# Side-chain changes in a minibinder against a GNAT family N-acetyltransferase

The target is a GNAT family N-acetyltransferase.

Target sequence: MIFRTATRQDLPAVIALLADEDRVTDPATVRVDEAYARAFADVDADSRNELMVLDEGDGTVLGCLQLTYIPGLGRHGEERALIEAVRVRADRRGAGLGRELLTRAVGRARDRGCTLVQLTSNKRRTEAHRFYASLGFARSHDGFKLTI

Starting binder sequence: SLREEVIRELESLISEVEKAKAEAKRKGKSTTNYEFLLKDLRTALKAAEKNEEKARVVYNKFMRYFRNSVRRFKRLVAQ

In silico complex, binder last:
């Protein structure tokens, strides 16, 4: 398996992963409209943002996540890393791909000079919470969301 | 051929990462991410060795990422 940055050609597969975490959507059935293409271009052009994929070795996307590097004054100017949109193909779960994704992402953040990596997870996902704890994440804060 | 060129470049990148990994080890730095990149480079090399179609996938999908990653690791270990 190969951990790499996404290319524009990966968008159908990434959109398929994001659309329904409980179903396998065929990337060939996905239409990439201009909104998705623009969003990818913005992410791709941003040195503080990386859309990462786990590739089987033949161009087949098995999972993805997004890394965001956040500058700030609270850590003497050190960036902190935020992990979002963690997805693994529904038919490939249970084989350690989520652990591979997260371990690779944390290592990448460390190489960039981050000393803090953070994420949020839905409160109902107790297996996911146990999984993140096994990687060393502390459940130390509450998340609050406001739709506007 | 494209396949032969891809194989040659992958072997060169592997050699560069092995050297950078050895230097990181001498400096007491972690080698974990170098080992990850080597694993991925070797996966791509095995694929390119199989046939021209797989070599083209490596060329189109992976090679730019690998070049950038190797450049980054060489810079990191040099500081």
């Amino acid at each position: 398996m190969i951990f790499r940055t996404a290319t524009r050609q990966d968008l159908p597969a990434v959109i398929a992963l994001l659309a329904d975490e409980d179903r396998v959507t065929d990337p060939a059935t996905v239409r990439v409209d201009e909104a998705y293409a623009r969003a990818f271009a913005d992410v791709d052009a941003d040195s503080r943002n990386e859309l990462m994929v786990l590739d089987e070795g033949d161009g087949t996307v098995l999972g993805c996540l997004q890394l965001t590097y956040i500058p700030g004054l609270g850590r003497h100017g050190e960036e902190r890393a935020l992990i979002e949109a963690v997805r693994v193909r529904a038919d490939r779960r249970g084989a350690g791909l989520g652990r591979e994704l997260l371990t690779r992402a944390v290592g990448r953040a460390r190489d960039r000079g981050c000393t803090l990596v953070q994420l949020t997870s839905n409160k109902r996902r107790t297996e996911a919470h146990r999984f993140y704890a096994s990687l060393g994440f502390a459940r130390s804060h509450d998340g609050f969301k406001l739709t506007i | 051929s494209l396949r032969e060129e891809v194989i040659r470049e992958l072997e060169s990148l592997i050699s560069e990462v092995e050297k950078a990994k050895a230097e990181a080890k001498r400096k007491g730095k972690s080698t974990t991410n170098y080992e990850f990149l080597l694993k991925d480079l070797r996966t791509a090399l095995k694929a390119a060795e199989k046939n021209e179609e797989k070599a083209r996938v490596v060329y189109n999908k992976f090679m730019r990422y690998f070049r950038n990653s190797v450049r980054r690791f060489k810079r990191l270990v040099a500081q």

All structures and binding effects described here are computed predictions, not measurements.

## 1. Ala44Val+Phe66Arg

Where Ala44Val+Phe66Arg is made, the binder's predicted affinity falls sharply below that of the reference, the best design so far and initially the starting sequence. Binder Phe66 rests against target Ile2, which Ala44 only grazes, and the variant cannot be placed reliably. A charge beside this hydrophobic residue is a plausible cause, although valine may contribute.

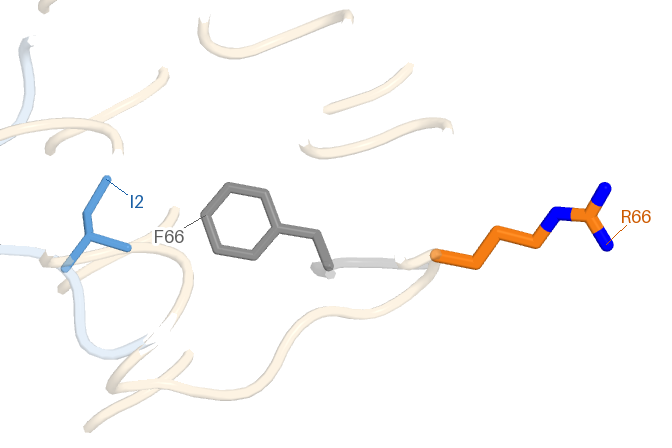
Phe66Arg overlaid on the reference pose near target Ile2, with the old side chain gray, the new one orange and the target blue. The close-ups each come from a single predicted structure, whose polar contacts are dashed; only those that persist from model to model count as bonds in the text.

## 2. Phe62Lys

Phe62Lys is predicted to make the design bind far worse. From the binder's third helix, Phe62 lies against target Ile2, Arg4, Asp55 and Gly57. No dependable complex emerges with lysine, suggesting that a flexible, charged chain cannot replace the broad ring.

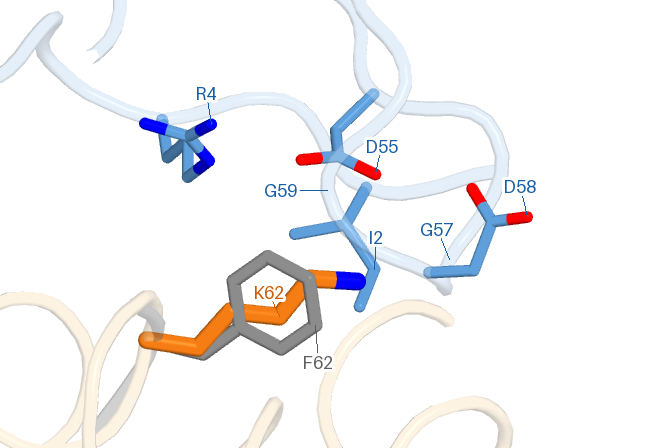
Phe62Lys overlaid on the reference pose, with target Ile2, Arg4, Asp55 and Gly57.

## 3. Lys61Ser

In the Lys61Ser variant, modelled recognition of the target is essentially intact, and the reference stands. Binder Lys61 pairs with target Asp10 but sits near the similarly charged Arg4. With serine, a backbone hydrogen bond to Arg4 appears, and binder Arg64 pairs with target Asp44. These gains and reduced repulsion may offset the lost salt bridge.

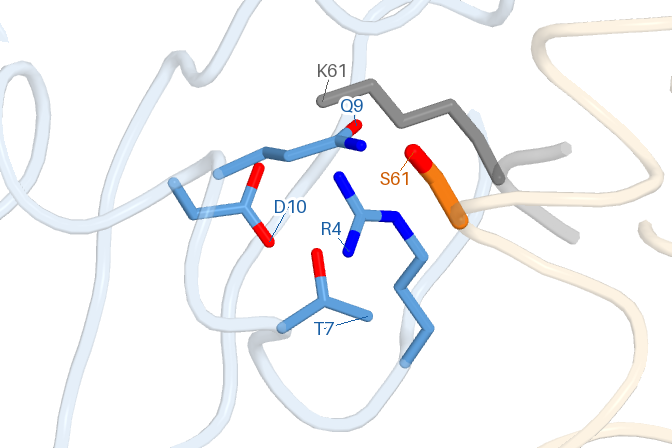
Lys61Ser beside target Arg4, Thr7, Gln9 and Asp10.

## 4. Ser30Asp

The predicted grip of the Ser30Asp variant tightens, and it becomes the reference. Neither residue at this binder loop position touches the target steadily. Binder Arg64 gains a salt bridge to target Asp44, but Lys61Ser produces that too without net benefit, so the contacts leave the improvement unexplained.

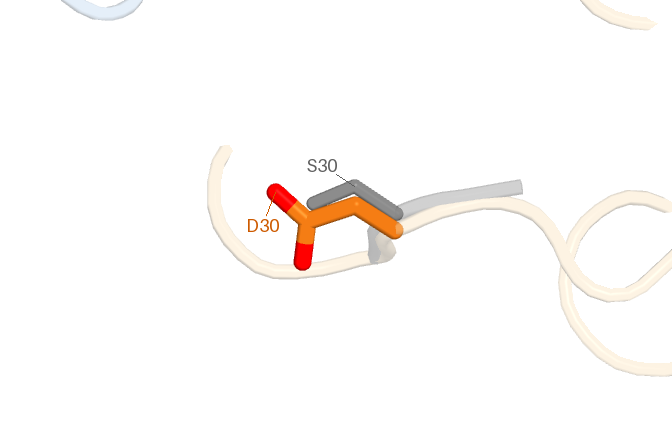
Ser30Asp, with no target residue near enough to draw.

## 5. Tyr65Thr

Tyr65Thr is expected to leave the binder less able to bind the target. Tyr65, on the third helix, covers target strand residues Phe3, Arg4 and Thr5, and hydrogen-bonds to the Phe3 backbone and Arg108. Threonine still touches Arg4 and forms hydrogen bonds with Thr5, but apparently lacks the reach to replace the ring.

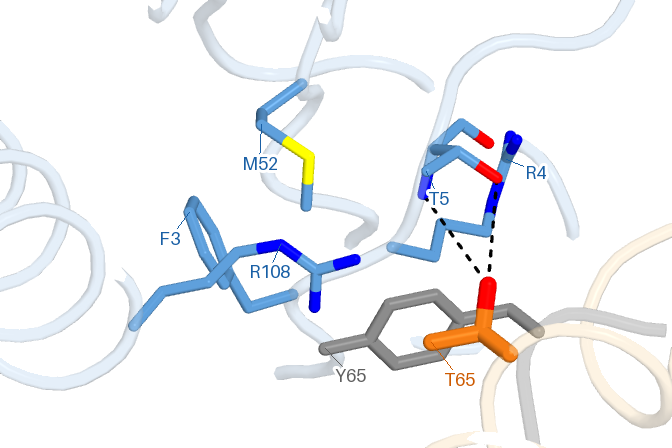
Tyr65Thr beside target Phe3, Arg4, Thr5 and Arg108.

## 6. Val58Ile+Lys61Asp

Where Val58Ile+Lys61Asp is made, computed affinity drops. Binder Ile58 adds only a glancing contact with target Gly57. Asp61 hydrogen-bonds with target Arg4 and Thr7 but forfeits the salt bridge to Asp10. A carboxylate near that acidic residue may be unfavorable, though neither change is tested alone.

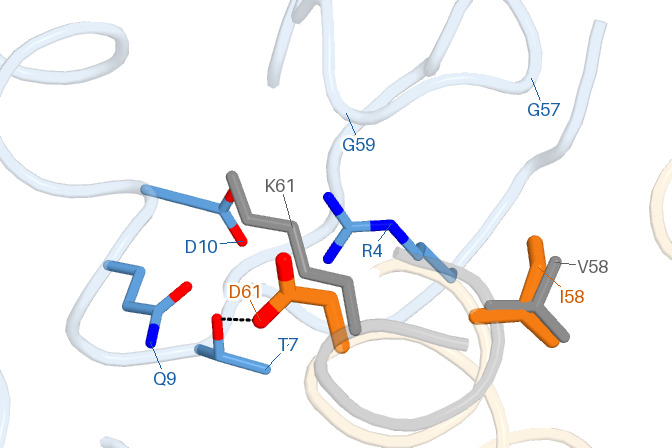
Val58Ile+Lys61Asp beside target Arg4, Thr7, Asp10 and Gly57.

## 7. Asp40Ser+Thr43Ile

Asp40Ser+Thr43Ile is predicted to make the design bind worse. Both positions, on the binder's second helix, still touch target Ile2, but serine loses Asp40's salt bridge to target Arg104 and its hydrogen bond to the Phe3 backbone. Binder Phe36 and Tyr65 also release target Thr103 and Arg108, respectively. Losing the acidic anchor is a likely cause, but its effect cannot be separated from that of Ile43.

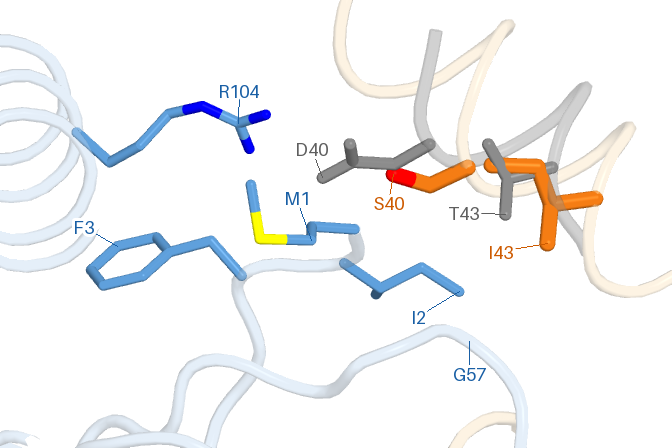
Asp40Ser+Thr43Ile beside target Ile2, Phe3 and Arg104.

## 8. Phe66Tyr

In the Phe66Tyr variant, predicted recognition is far poorer. Tyrosine adds only a hydroxyl to the binder ring that meets target Ile2, yet no reliable binding arrangement results. Together with the earlier arginine variant, this suggests a snug site with little tolerance for polar groups.

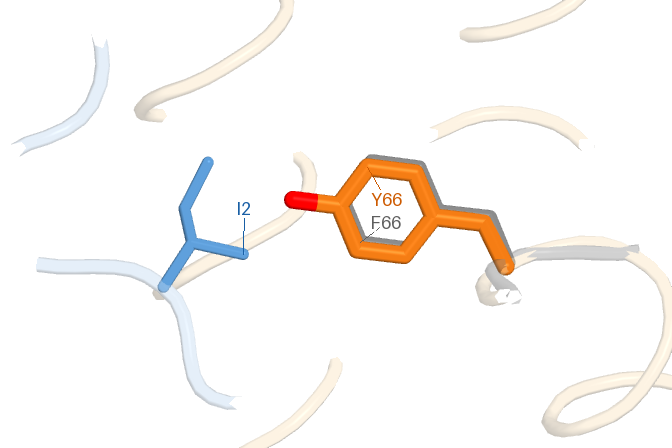
Phe66Tyr overlaid on the reference pose near target Ile2.

## 9. Phe62His

The modelled grip of the Phe62His variant loosens greatly. Histidine keeps phenylalanine's packing partners and adds a hydrogen bond to target Asp55. Binder Lys39 and Arg72 gain salt bridges, while Arg64 loses its own. These contacts do not explain so large a decline; burying a smaller, more polar ring may be costly.

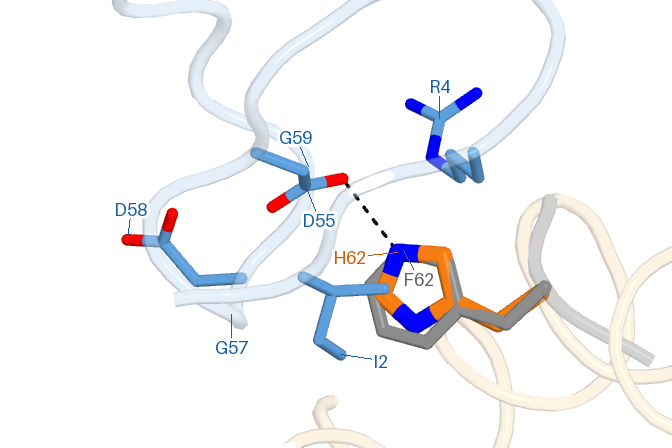
Phe62His beside target Ile2, Arg4, Asp55 and Gly57.

## 10. Phe62Lys

Phe62Lys, now on the reference carrying Asp30, is expected to leave the binder much less able to bind. Removing the ring from its seat between target Ile2, Arg4, Asp55 and Gly57 again leaves the complex uncertain, reinforcing the inference that this site needs a hydrophobic surface.

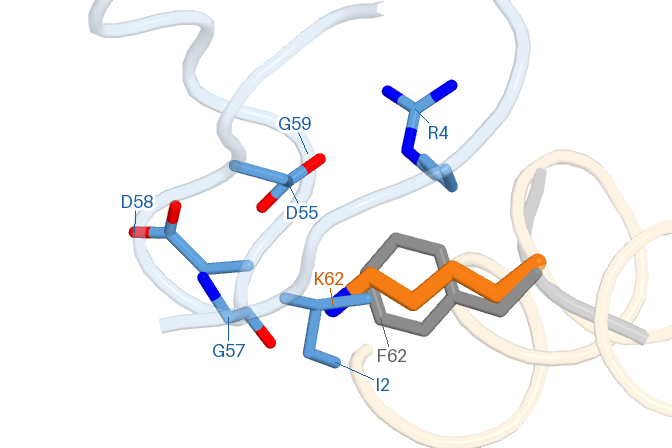
Phe62Lys overlaid on the reference pose among target Ile2, Arg4, Asp55 and Gly57.

## 11. Lys61Leu

Where Lys61Leu is made, predicted affinity declines. Leucine touches target Gln9, giving up lysine's packing against Arg4 and its salt bridge to Asp10. Since serine is tolerated, lost charge alone is an insufficient explanation. A hydrophobic side chain probably suits this polar patch poorly.

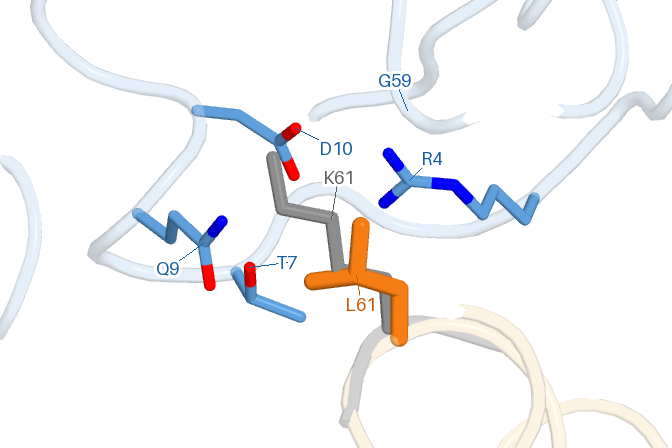
Lys61Leu beside target Arg4, Gln9 and Asp10.

## 12. Asn33Asp+Lys61Asp

Asn33Asp+Lys61Asp is computed to make the design bind far worse. Binder Asn33, on the second helix, hydrogen-bonds to target Asp111 and the Gly107 backbone. Aspartate cannot donate such bonds and brings like charge near Asp111, although it pairs with target Arg110. Binder Asp61 loses the bridge to target Asp10 and makes only faint contacts. Both changes may contribute.

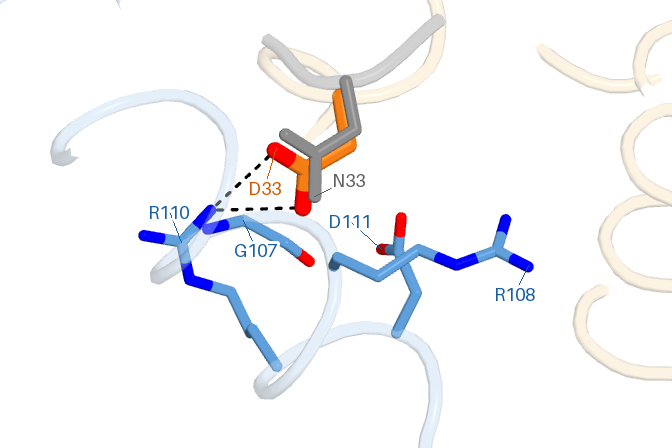
Asn33Asp beside target Gly107, Arg110 and Asp111.

## 13. Tyr65Asn

In the Tyr65Asn variant, modelled recognition is poorer. Asparagine retains contact with target Arg4 but not Phe3, Thr5 or Arg108. Elsewhere, binder Lys39 gains a salt bridge and Arg64 loses its own. As with threonine, a short polar side chain seems unable to span the strand and reach the target helix.

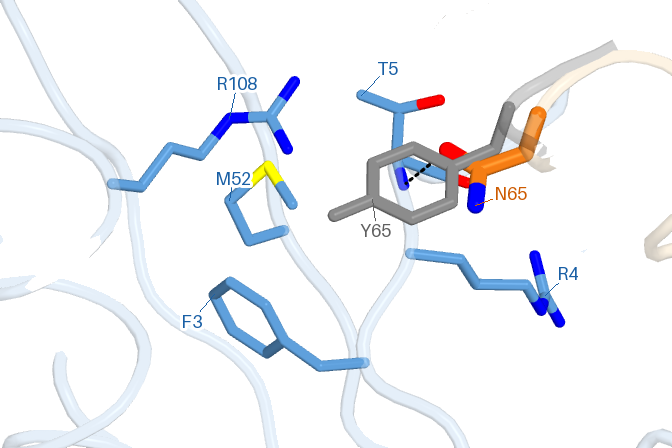
Tyr65Asn beside target Phe3, Arg4, Thr5 and Arg108.

## 14. Lys61Arg

The predicted grip of the Lys61Arg variant neither tightens nor loosens appreciably, so lysine stays. Arginine preserves the salt bridge to target Asp10 and adds hydrogen bonds with Arg4, Gln9 and Gly59, while remaining near Arg4's positive charge. The new bonds may merely replace bonds to water.

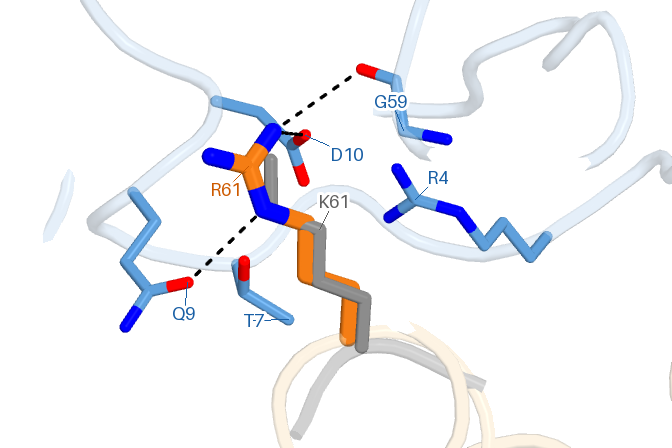
Lys61Arg beside target Arg4, Gln9, Asp10 and Gly59.

## 15. Phe36Ile

Phe36Ile is expected to leave the binder far less able to bind. Phe36, on the second helix, lies across target helix residues Thr103 and Arg104, whereas isoleucine only brushes Arg104. Binder Asn33 also loses its hold on target Gly107, suggesting that the ring helps seat this end of the helix.

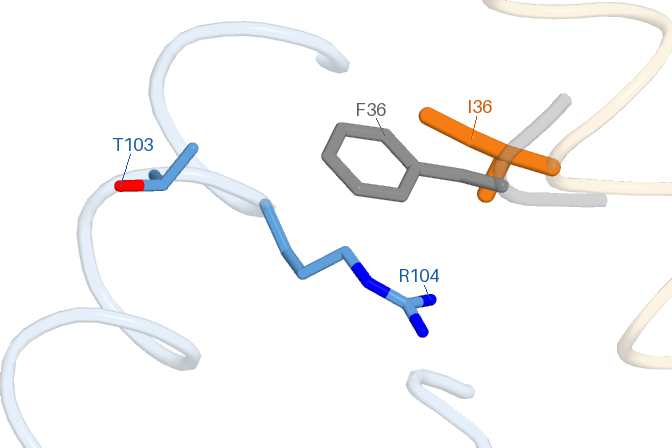
Phe36Ile beside target Thr103 and Arg104.

## 16. Thr43Ser+Val57Glu

Where Thr43Ser+Val57Glu is made, computed affinity falls steeply. In the reference, binder Thr43 meets target Ile2 and binder Val57 meets target Asp58; the variant has no trustworthy placement. Serine removes a methyl group, and glutamate could repel Asp58, so either change may be responsible.

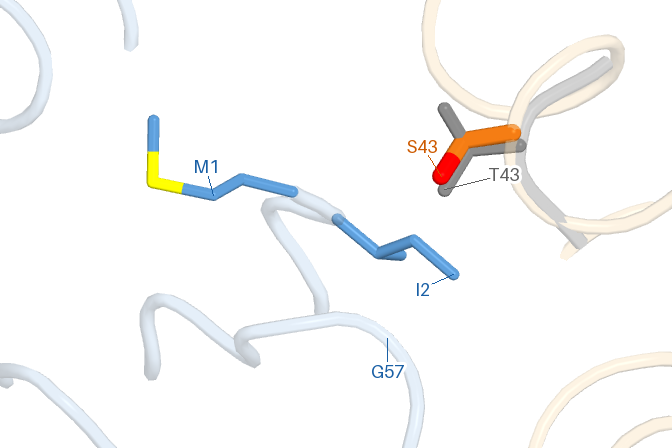
Thr43Ser beside target Met1, Ile2 and Gly57.

## 17. Asp30Ser+Phe36Tyr

Asp30Ser+Phe36Tyr is predicted to make the design bind worse. Binder Tyr36 keeps the contact with target Arg104 but not Thr103, while position 30 still has no steady partner. Because Asp30Ser reverses an earlier gain, the decline cannot be assigned to tyrosine.

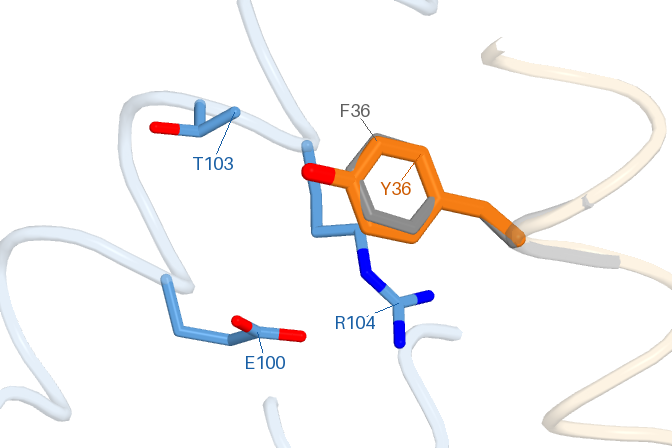
Phe36Tyr beside target Glu100, Thr103 and Arg104.

## 18. Phe36Tyr+Lys54Leu

In the Phe36Tyr+Lys54Leu variant, predicted recognition is far better, and both changes are kept. Binder Tyr36 again rests on target Arg104. On the third helix, Leu54 settles against target Asp58, which lysine scarcely reaches. Closer packing on that target loop may help, but neither change is isolated, and these modest contact differences do not fully explain the gain.

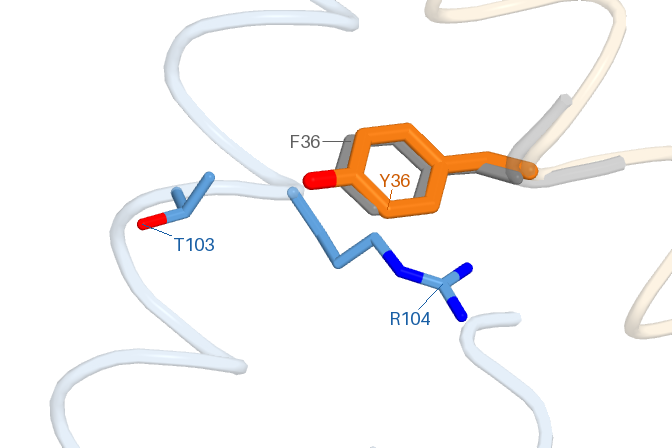
Phe36Tyr beside target Thr103 and Arg104.

## The resulting design and the target's preferences

The best design overall is Ser30Asp+Phe36Tyr+Lys54Leu. It is predicted to bind far better than the starting design, through a confidently modelled interface.

Final binder sequence: SLREEVIRELESLISEVEKAKAEAKRKGKDTTNYEYLLKDLRTALKAAEKNEELARVVYNKFMRYFRNSVRRFKRLVAQ

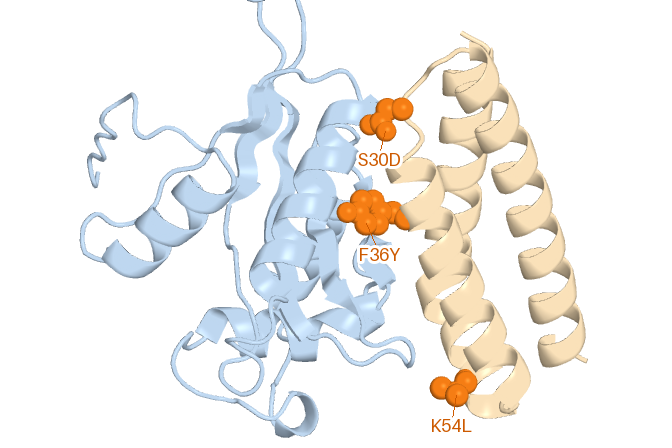
The final complex, with the target pale blue, the binder pale orange and the side chains that differ from the start as orange spheres.

The predictions favor aromatic side chains against the target's N-terminal strand. Binder positions 62 and 66 prefer phenylalanine around target Ile2, and even histidine at 62 or tyrosine at 66 is heavily penalized. Binder Tyr65, which reaches from that strand to target Arg108, fares better than short polar residues.

Along the target helix, the predictions favor an aromatic ring over isoleucine at binder position 36. Paired changes also support, less directly, an amide donor at 33 facing target Gly107 and Asp111, and an acid at 40 facing target Arg104.

At the margins, the favored binder has Thr43 against target Ile2, nonpolar Leu54 and Val57 against target Asp58, and Asp30 in its own loop, whose benefit is unexplained. Binder position 61 accepts lysine, arginine or serine, but leucine is disfavored. Acids at binder positions 33, 57 and 61, each facing a target aspartate, appear only in paired variants with weaker predicted binding and are best avoided.